# Designing a nanobody against a Vagococcus DUF1617 family protein

Target, a DUF1617 family protein from Vagococcus (possibly a single domain): MLLNLKNKQLVSIINFLNKLELKTKESRSRSKLSNLFTEKLEELQRDEKDLLVRFSNKDGEGNPVMIGQNYDIPQETENEWIEERTALLNETISVDCSELKVHTERLTSVLNELDMILKDEDAIAYDVLLDQLEKEGDE

Starting nanobody binder, numbered sequentially like the target: QVQLQESGGGLVQAGGSLRLSCAVSGISFRLAFVYWYRQAPGKQRELVAIIFTPVGIRYADSAKGRFTISRDNTKNTVYLQMDNLKPEDTAVYYCNARLDGEDYWGQGTQVTVSS

In silico complex, binder last:
Amino acid sequence: MLLNLKNKQLVSIINFLNKLELKTKESRSRSKLSNLFTEKLEELQRDEKDLLVRFSNKDGEGNPVMIGQNYDIPQETENEWIEERTALLNETISVDCSELKVHTERLTSVLNELDMILKDEDAIAYDVLLDQLEKEGDE
Amino acid sequence: QVQLQESGGGLVQAGGSLRLSCAVSGISFRLAFVYWYRQAPGKQRELVAIIFTPVGIRYADSAKGRFTISRDNTKNTVYLQMDNLKPEDTAVYYCNARLDGEDYWGQGTQVTVSS
């Protein structure tokens, strides 16, 4: 089973999964899937950092200018950076769950029986994740 | 539905401080950029500060050294700390969130600095 997600959906899906209060086996299945999404998030974070470094102001030694922990993004490069970042966030990635069939099935059951009030990012994350888990097989 | 709620405005004497808040809901806050603008009566809206994601910042010249923008991802809130306020800072302050080419605006909060 391949889950097709946009990079921008990873954080909200991980945060949603981590809010679930689950018993032993269900919690293990949640963690198995959350770990795969976290690996993809780490890839995204590296790519985001590369963009920030590329588009930030540089000091006399060629290092990014920092204001505290933040990159200084000048007006001159802001639009190009936003364009590249938007493209990165909207890229579709595939998460390979083929070795986790028991866990994807268990998590699907958890989500279908979930008794909690969902709003905002959690509602979106629930819909996106469940739609992917319940899609008919890959073609 | 996206909601931006500014708060923390009010009346303050010159030299005083205020902290504005912008609470954001209905979008992925961690992905959104947040801009603070201000508009004085009869003037055009002007940029004050920007906080980008994941970690980026810019200040307008008028704000440098006096204003500090920050964000709290656990509260989905952006702050504008305004120190050493001057009568010229009197304006309605607006937060603006941008995500995926869409703009979302709050209703504004009034800041009045008396001499």

All structures and changes in binding described here are computational predictions, and none was confirmed by measurement.

## Variant 1: F52L

Binder F52, in CDR2, packs against target I73, E78 and W81. With F52L, the nanobody is likely a far poorer binder than the baseline, the best design so far. No reliable bound arrangement emerges. Leucine keeps the hydrophobic character but probably cannot fill the space of a flat phenyl ring.

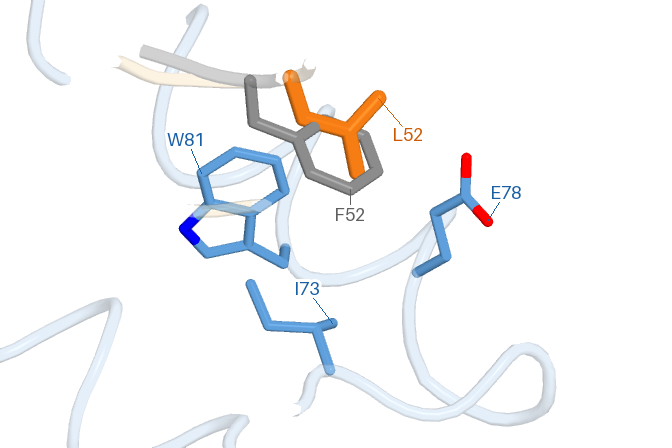
F52L beside target I73, E78 and W81, with the old side chain in gray, the new one in orange and target residues in blue. Here and below, any dashes link polar atoms that lie close in one sampled model; some don't hold up in repeat predictions, and the text doesn't count them.

## Variant 2: F52H/G56H

This variant changes F52 again, along with binder G56, whose backbone hydrogen-bonds to target N70. Following F52H/G56H, the nanobody is predicted to bind much more weakly. Its position on the target becomes uncertain. A smaller, polar ring may suit the surface around target W81 poorly, but the two histidines cannot be judged separately.

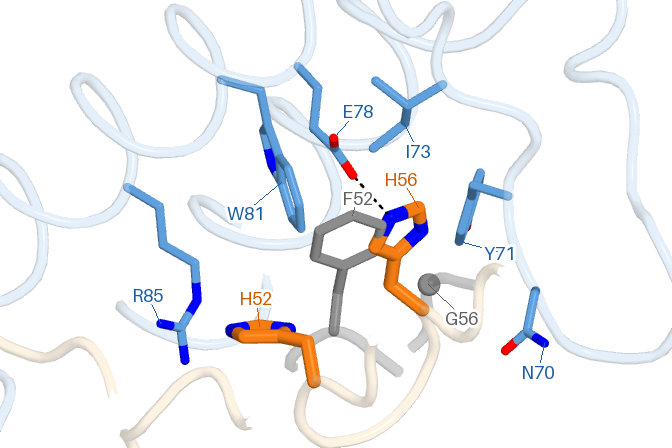
F52H/G56H with target N70, Y71, I73, E78, W81 and R85.

## Variant 3: F52I/G56Y

Here the ring against target I73, E78 and W81 becomes isoleucine, and the glycine bonded to target N70 becomes tyrosine. F52I/G56Y destabilizes the modelled complex.

Binder I52 touches target W81 and I82. Y56 keeps the backbone bond to N70, covers the three residues that F52 used to touch, and hydrogen-bonds to E78. The tyrosine seems to stand in for the missing ring, but imperfectly. Although binder I57 gains a backbone bond to N70, binder F33 loses target W81 and R85, and binder L31 loses its backbone bond to R85.

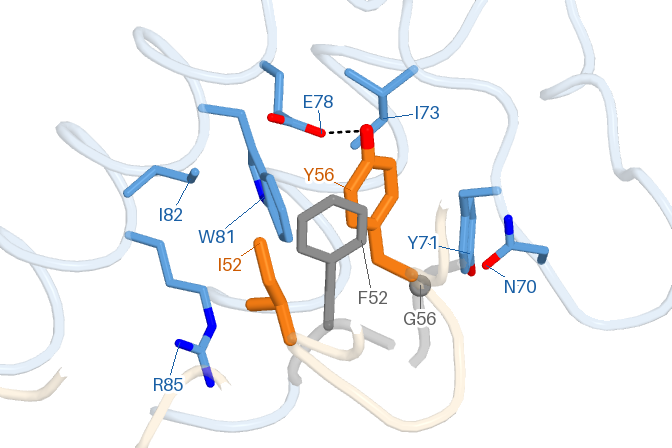
F52I/G56Y with target N70, Y71, I73, E78, W81, I82 and R85.

## Variant 4: D100L

Binder D100, in CDR3, forms a salt bridge with target K8. In the presence of D100L, predicted binding is diminished.

The leucine packs against target K8, T86 and L89, but the charge pair is gone. So are the contacts of binder F29 with target E121, R30 with target V11, and the T53 backbone with target R85. The new packing apparently does not repay these scattered losses.

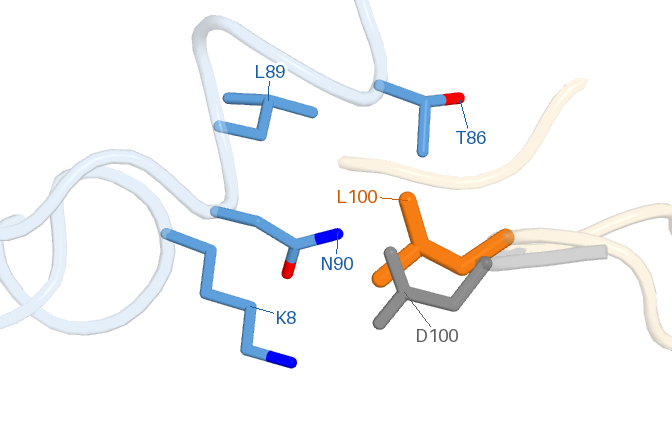
D100L with target K8, T86, L89 and N90.

## Variant 5: G56I/I57T

Binder G56 bonds to target N70, while binder I57 packs against target I67 and N70 and pairs its backbone with Y71. G56I/I57T likely gives a far poorer binder than the baseline. No dependable complex is obtained. A branched side chain at 56 could strain the loop, and threonine makes 57 more polar, so either change may contribute.

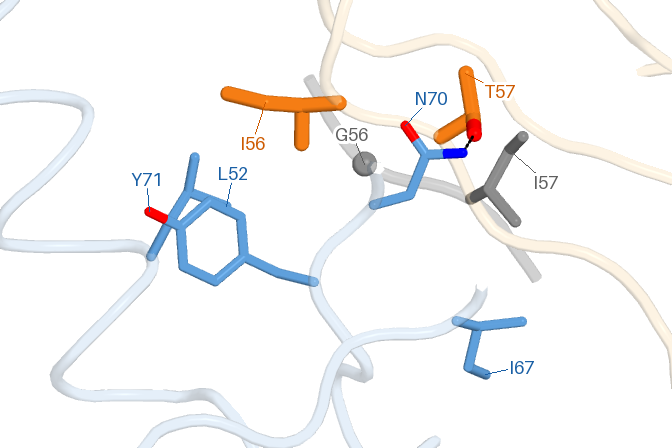
G56I/I57T with target L52, I67, N70 and Y71.

## Variant 6: I57V

This change shortens the binder side chain against target I67 and N70 by one carbon. Following I57V, the nanobody is expected to bind more strongly, and this variant becomes the baseline.

V57 keeps that packing and now forms backbone hydrogen bonds with both target Y71 and I73. Binder Y59 also reaches target I67, although binder L31 loses target L89. Valine favors an extended backbone, and its smaller size may let CDR2 lie closer to the target strand.

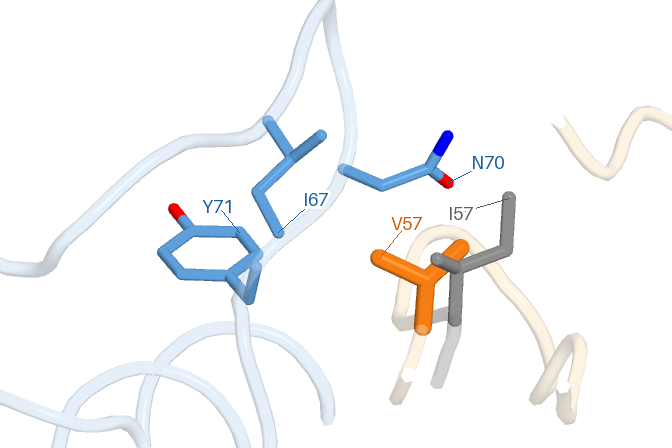
I57V with target I67, N70 and Y71.

## Variant 7: I27L

Binder I27, in CDR1, only grazes target E121. I27L leaves the predicted stability of the complex about the same and is not kept. Leucine makes an equally marginal contact, suggesting that branching matters little at this edge.

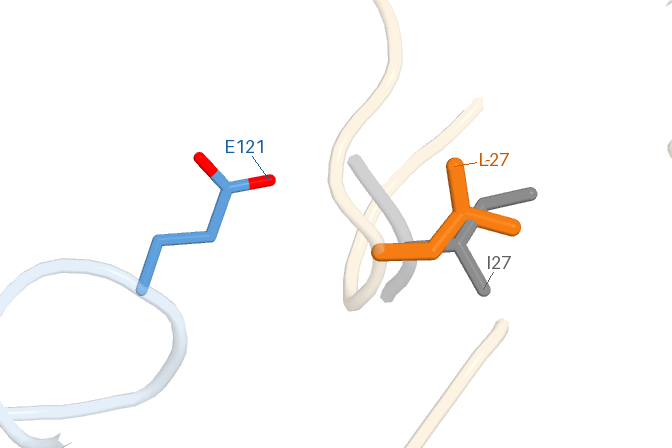
I27L with target E121.

## Variant 8: F52I/P54A

Binder F52 rests on target I73, E78 and W81, and binder P54 lies against the target helix carrying E48 and L52. In the presence of F52I/P54A, modelled binding is greatly diminished. The binder has no well-defined placement. Losing the phenyl ring could explain this, as in variant 1, and removing proline may also loosen the loop.

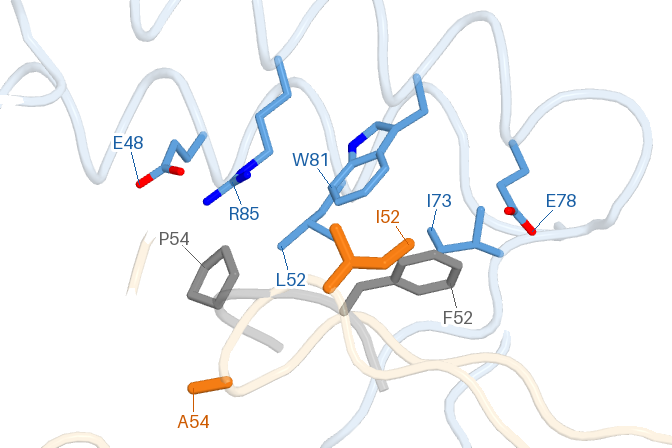
F52I/P54A with target E48, L52, I73, E78, W81 and R85.

## Variant 9: I50N

Binder I50, in CDR2, makes only faint contact with target E78. I50N likely makes the nanobody a far poorer binder than the baseline. No trustworthy bound structure results, which so small a contact does not explain. The isoleucine may support neighboring binder side chains in a way that polar asparagine cannot.

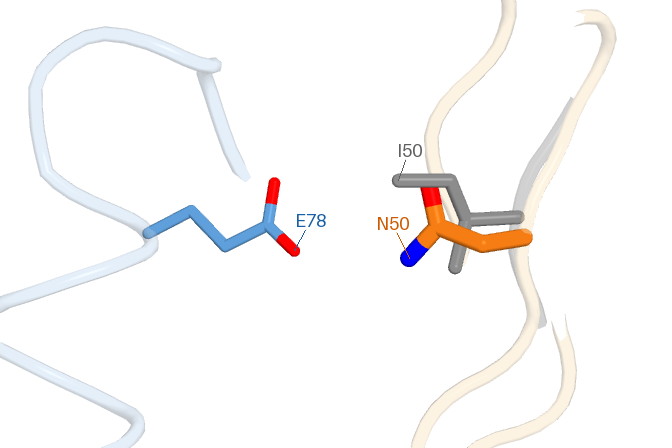
I50N with target E78.

## Variant 10: V57T

Binder V57 packs against target I67 and N70 and pairs with the backbone of Y71 and I73. Following V57T, the nanobody is predicted to bind more weakly.

T57 retains the backbone bonds and the N70 contact but loses I67, and binder Y35 loses its hydrogen bond to target E78. Threonine has nearly the shape of valine, with a hydroxyl in place of one methyl, so this spot appears to prefer a nonpolar surface.

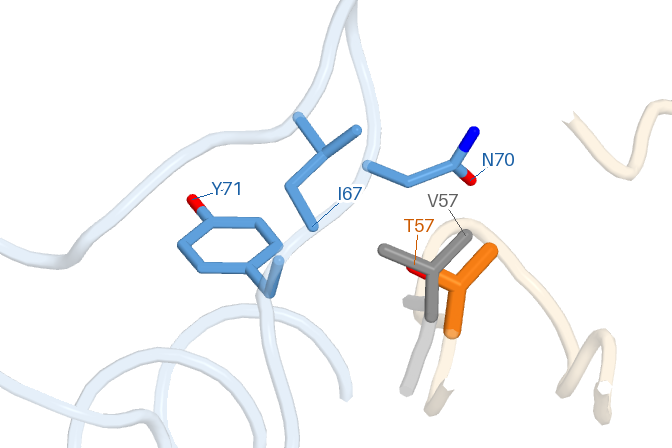
V57T with target I67, N70 and Y71.

## Variant 11: S28A/V55S

Binder S28, in CDR1, touches and hydrogen-bonds to target E121. Binder V55, in CDR2, packs against target Y71 and bonds to its backbone. S28A/V55S stabilizes the computed complex, and both changes enter the baseline.

A28 still touches E121 without the hydrogen bond, and S55 keeps only the backbone bond to Y71. The bond from binder G56 to target N70 also disappears. These losses do not explain the gain. Serine may fit the CDR2 turn more comfortably, but neither change is tested alone.

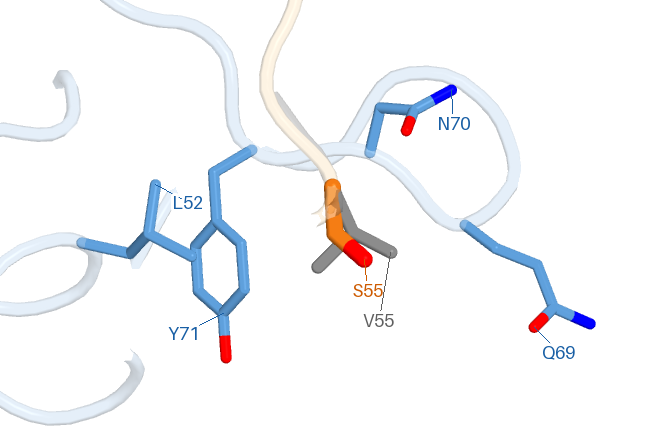
V55S with target L52, Q69, N70 and Y71.

## Variant 12: F33D/G56P

Binder F33, in CDR1, packs against target W81, I82 and R85, while G56 now just brushes target L52, N70, Y71 and I73. In the presence of F33D/G56P, predicted binding appears essentially unaffected, and the baseline stands.

D33 forms a salt bridge with R85, and P56 packs against target L52, I73 and W81. Binder F52 shifts from I73 toward I82, and binder T53 packs on R85. Meanwhile, binder P54 loses target E48, and S55 loses its backbone bond to Y71. The gains and losses plausibly cancel.

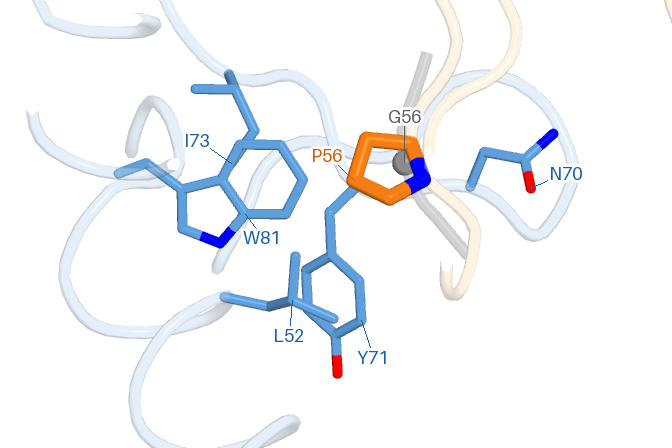
G56P with target L52, N70, Y71, I73 and W81.

## Variant 13: R30D/T53S

Binder R30, in CDR1, touches target V11 and forms a salt bridge with E121. The backbone of binder T53, in CDR2, hydrogen-bonds to target R85. R30D/T53S likely gives a better binder than the baseline and replaces it.

D30 still touches V11, and S53 keeps the bond to R85. The salt bridge is lost, so the contacts offer no clear reason for the improvement. Exposed charge pairs often contribute little, and serine may ease crowding in the loop, but the credit belongs to the two changes together.

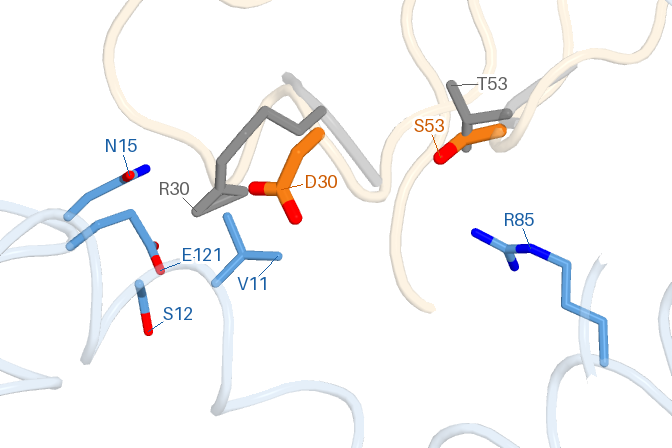
R30D/T53S with target V11, S12, N15, R85 and E121.

## Variant 14: R58K

Binder R58, in CDR2, lies against target P74 and Q75 and forms a salt bridge with E78. Following R58K, the nanobody is expected to bind far more weakly. It no longer settles into a credible complex. Since lysine preserves the charge, the site probably depends on the reach of arginine and its flat guanidinium group, which can donate several hydrogen bonds.

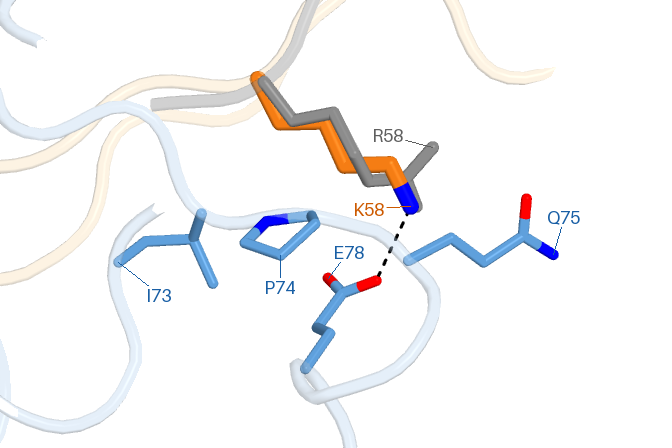
R58K with target I73, P74, Q75 and E78.

## Variant 15: G26S/Y59I

Binder G26, in CDR1, is in marginal contact with target D120, and binder Y59, in CDR2, packs against target I67. G26S/Y59I strongly destabilizes the modelled complex.

S26 makes no lasting contact, and I59 scarcely reaches I67. Binder D30 and L31 also lose target V11 and K8, respectively. The shorter side chain at 59 may remove useful packing, and replacing glycine may reshape CDR1, though their shares are unknown.

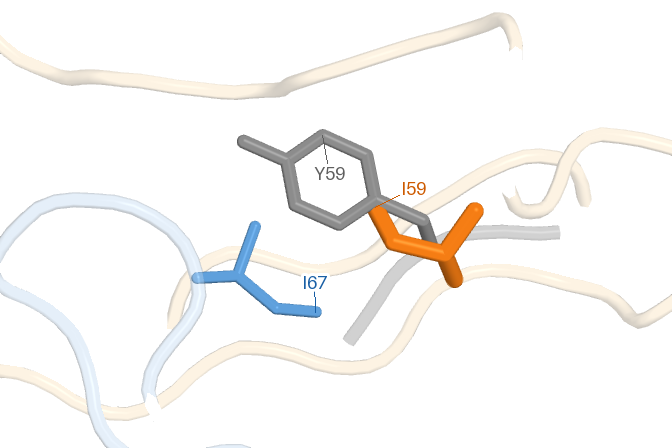
Y59I with target I67.

## Variant 16: P54N

In the current baseline, binder P54 packs against target E48. In the presence of P54N, predicted binding is sharply diminished.

N54 touches both target E48 and L52, and the side chain of binder S53 gains a hydrogen bond to target R85. However, the backbones of binder L31 and S53 both lose their bonds to that arginine. Proline probably holds the loop in a shape that supports them.

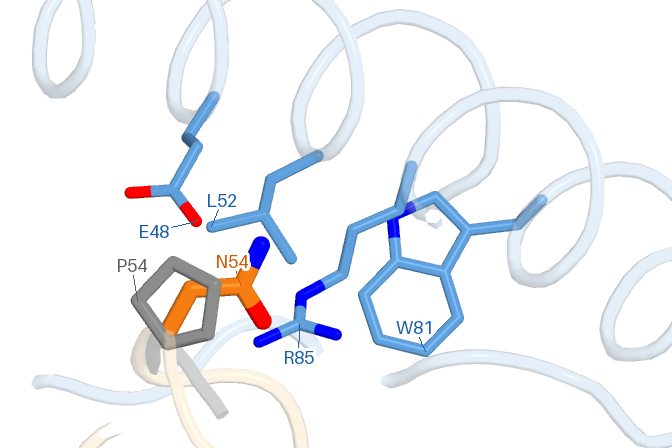
P54N with target E48, L52, W81 and R85.

## Variant 17: D103E

Binder D103, in CDR3, has no persistent contact with the target. With D103E, the nanobody is likely on par with the baseline, which is retained. Glutamate also stays clear of the target, although binder L31 loses target K8. A conservative change outside the interface seems to matter little.

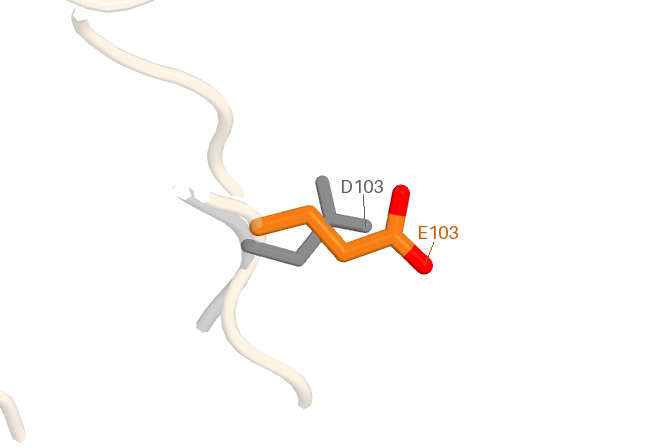
D103E, with no target residue close enough to be drawn.

## Variant 18: F52W/D100S

Binder F52 packs against target I73, E78 and W81, while binder D100 by now only skims target K8. Following F52W/D100S, the nanobody is predicted to bind much more weakly. No convincing bound arrangement remains. Tryptophan may be too large for the space that phenylalanine fills, though a contribution from D100S cannot be excluded.

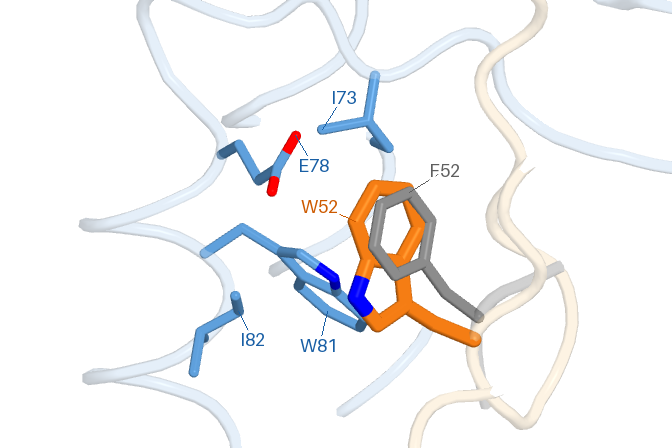
F52W with target I73, E78, W81 and I82.

## What this target wants from a binder

The best design is variant 13, which carries S28A/R30D/T53S/V55S/I57V. Its interface is modelled with confidence, and it is predicted to bind far better than the starting nanobody.

Final sequence: QVQLQESGGGLVQAGGSLRLSCAVSGIAFDLAFVYWYRQAPGKQRELVAIIFSPSGVRYADSAKGRFTISRDNTKNTVYLQMDNLKPEDTAVYYCNARLDGEDYWGQGTQVTVSS

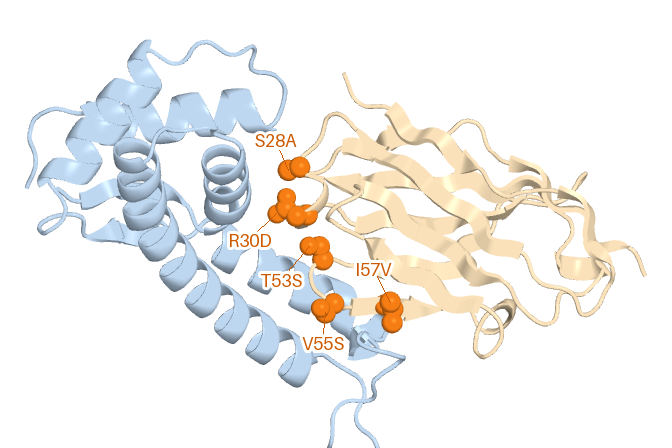
The final complex, with the target in pale blue, the binder in pale orange and the side chains that differ from the start as orange spheres.

The predictions favor an interface carried mainly by CDR2. Binder position 52 suits phenylalanine against target I73, E78 and W81, and every variant replacing it fares worse. Position 58 suits arginine opposite target E78, and position 54 suits proline beside target E48. Along the target strand, binder 55 and 57 supply backbone hydrogen bonds to Y71 and I73. Small, nonpolar valine does best at 57, with binder Y59 joining it against target I67.

In CDR1, binder L31 packs against target K8 and L89 and shares the backbone bonding to target R85 with binder S53. Binder F33 covers target W81, I82 and R85, although aspartate is tolerated there when accompanied by G56P. Alanine at 28 with serine at 55, and aspartate at 30 with serine at 53, are favored as pairs. Binder 27 and 103 accept conservative changes.

The predictions argue against asparagine at binder 50 or 54, threonine at 57, lysine at 58, leucine at 100 and the G26S/Y59I pair. They also discourage adding contacts at the expense of the backbone bonds to target R85. Every change carried forward makes a side chain smaller while leaving F52, P54 and R58 in place.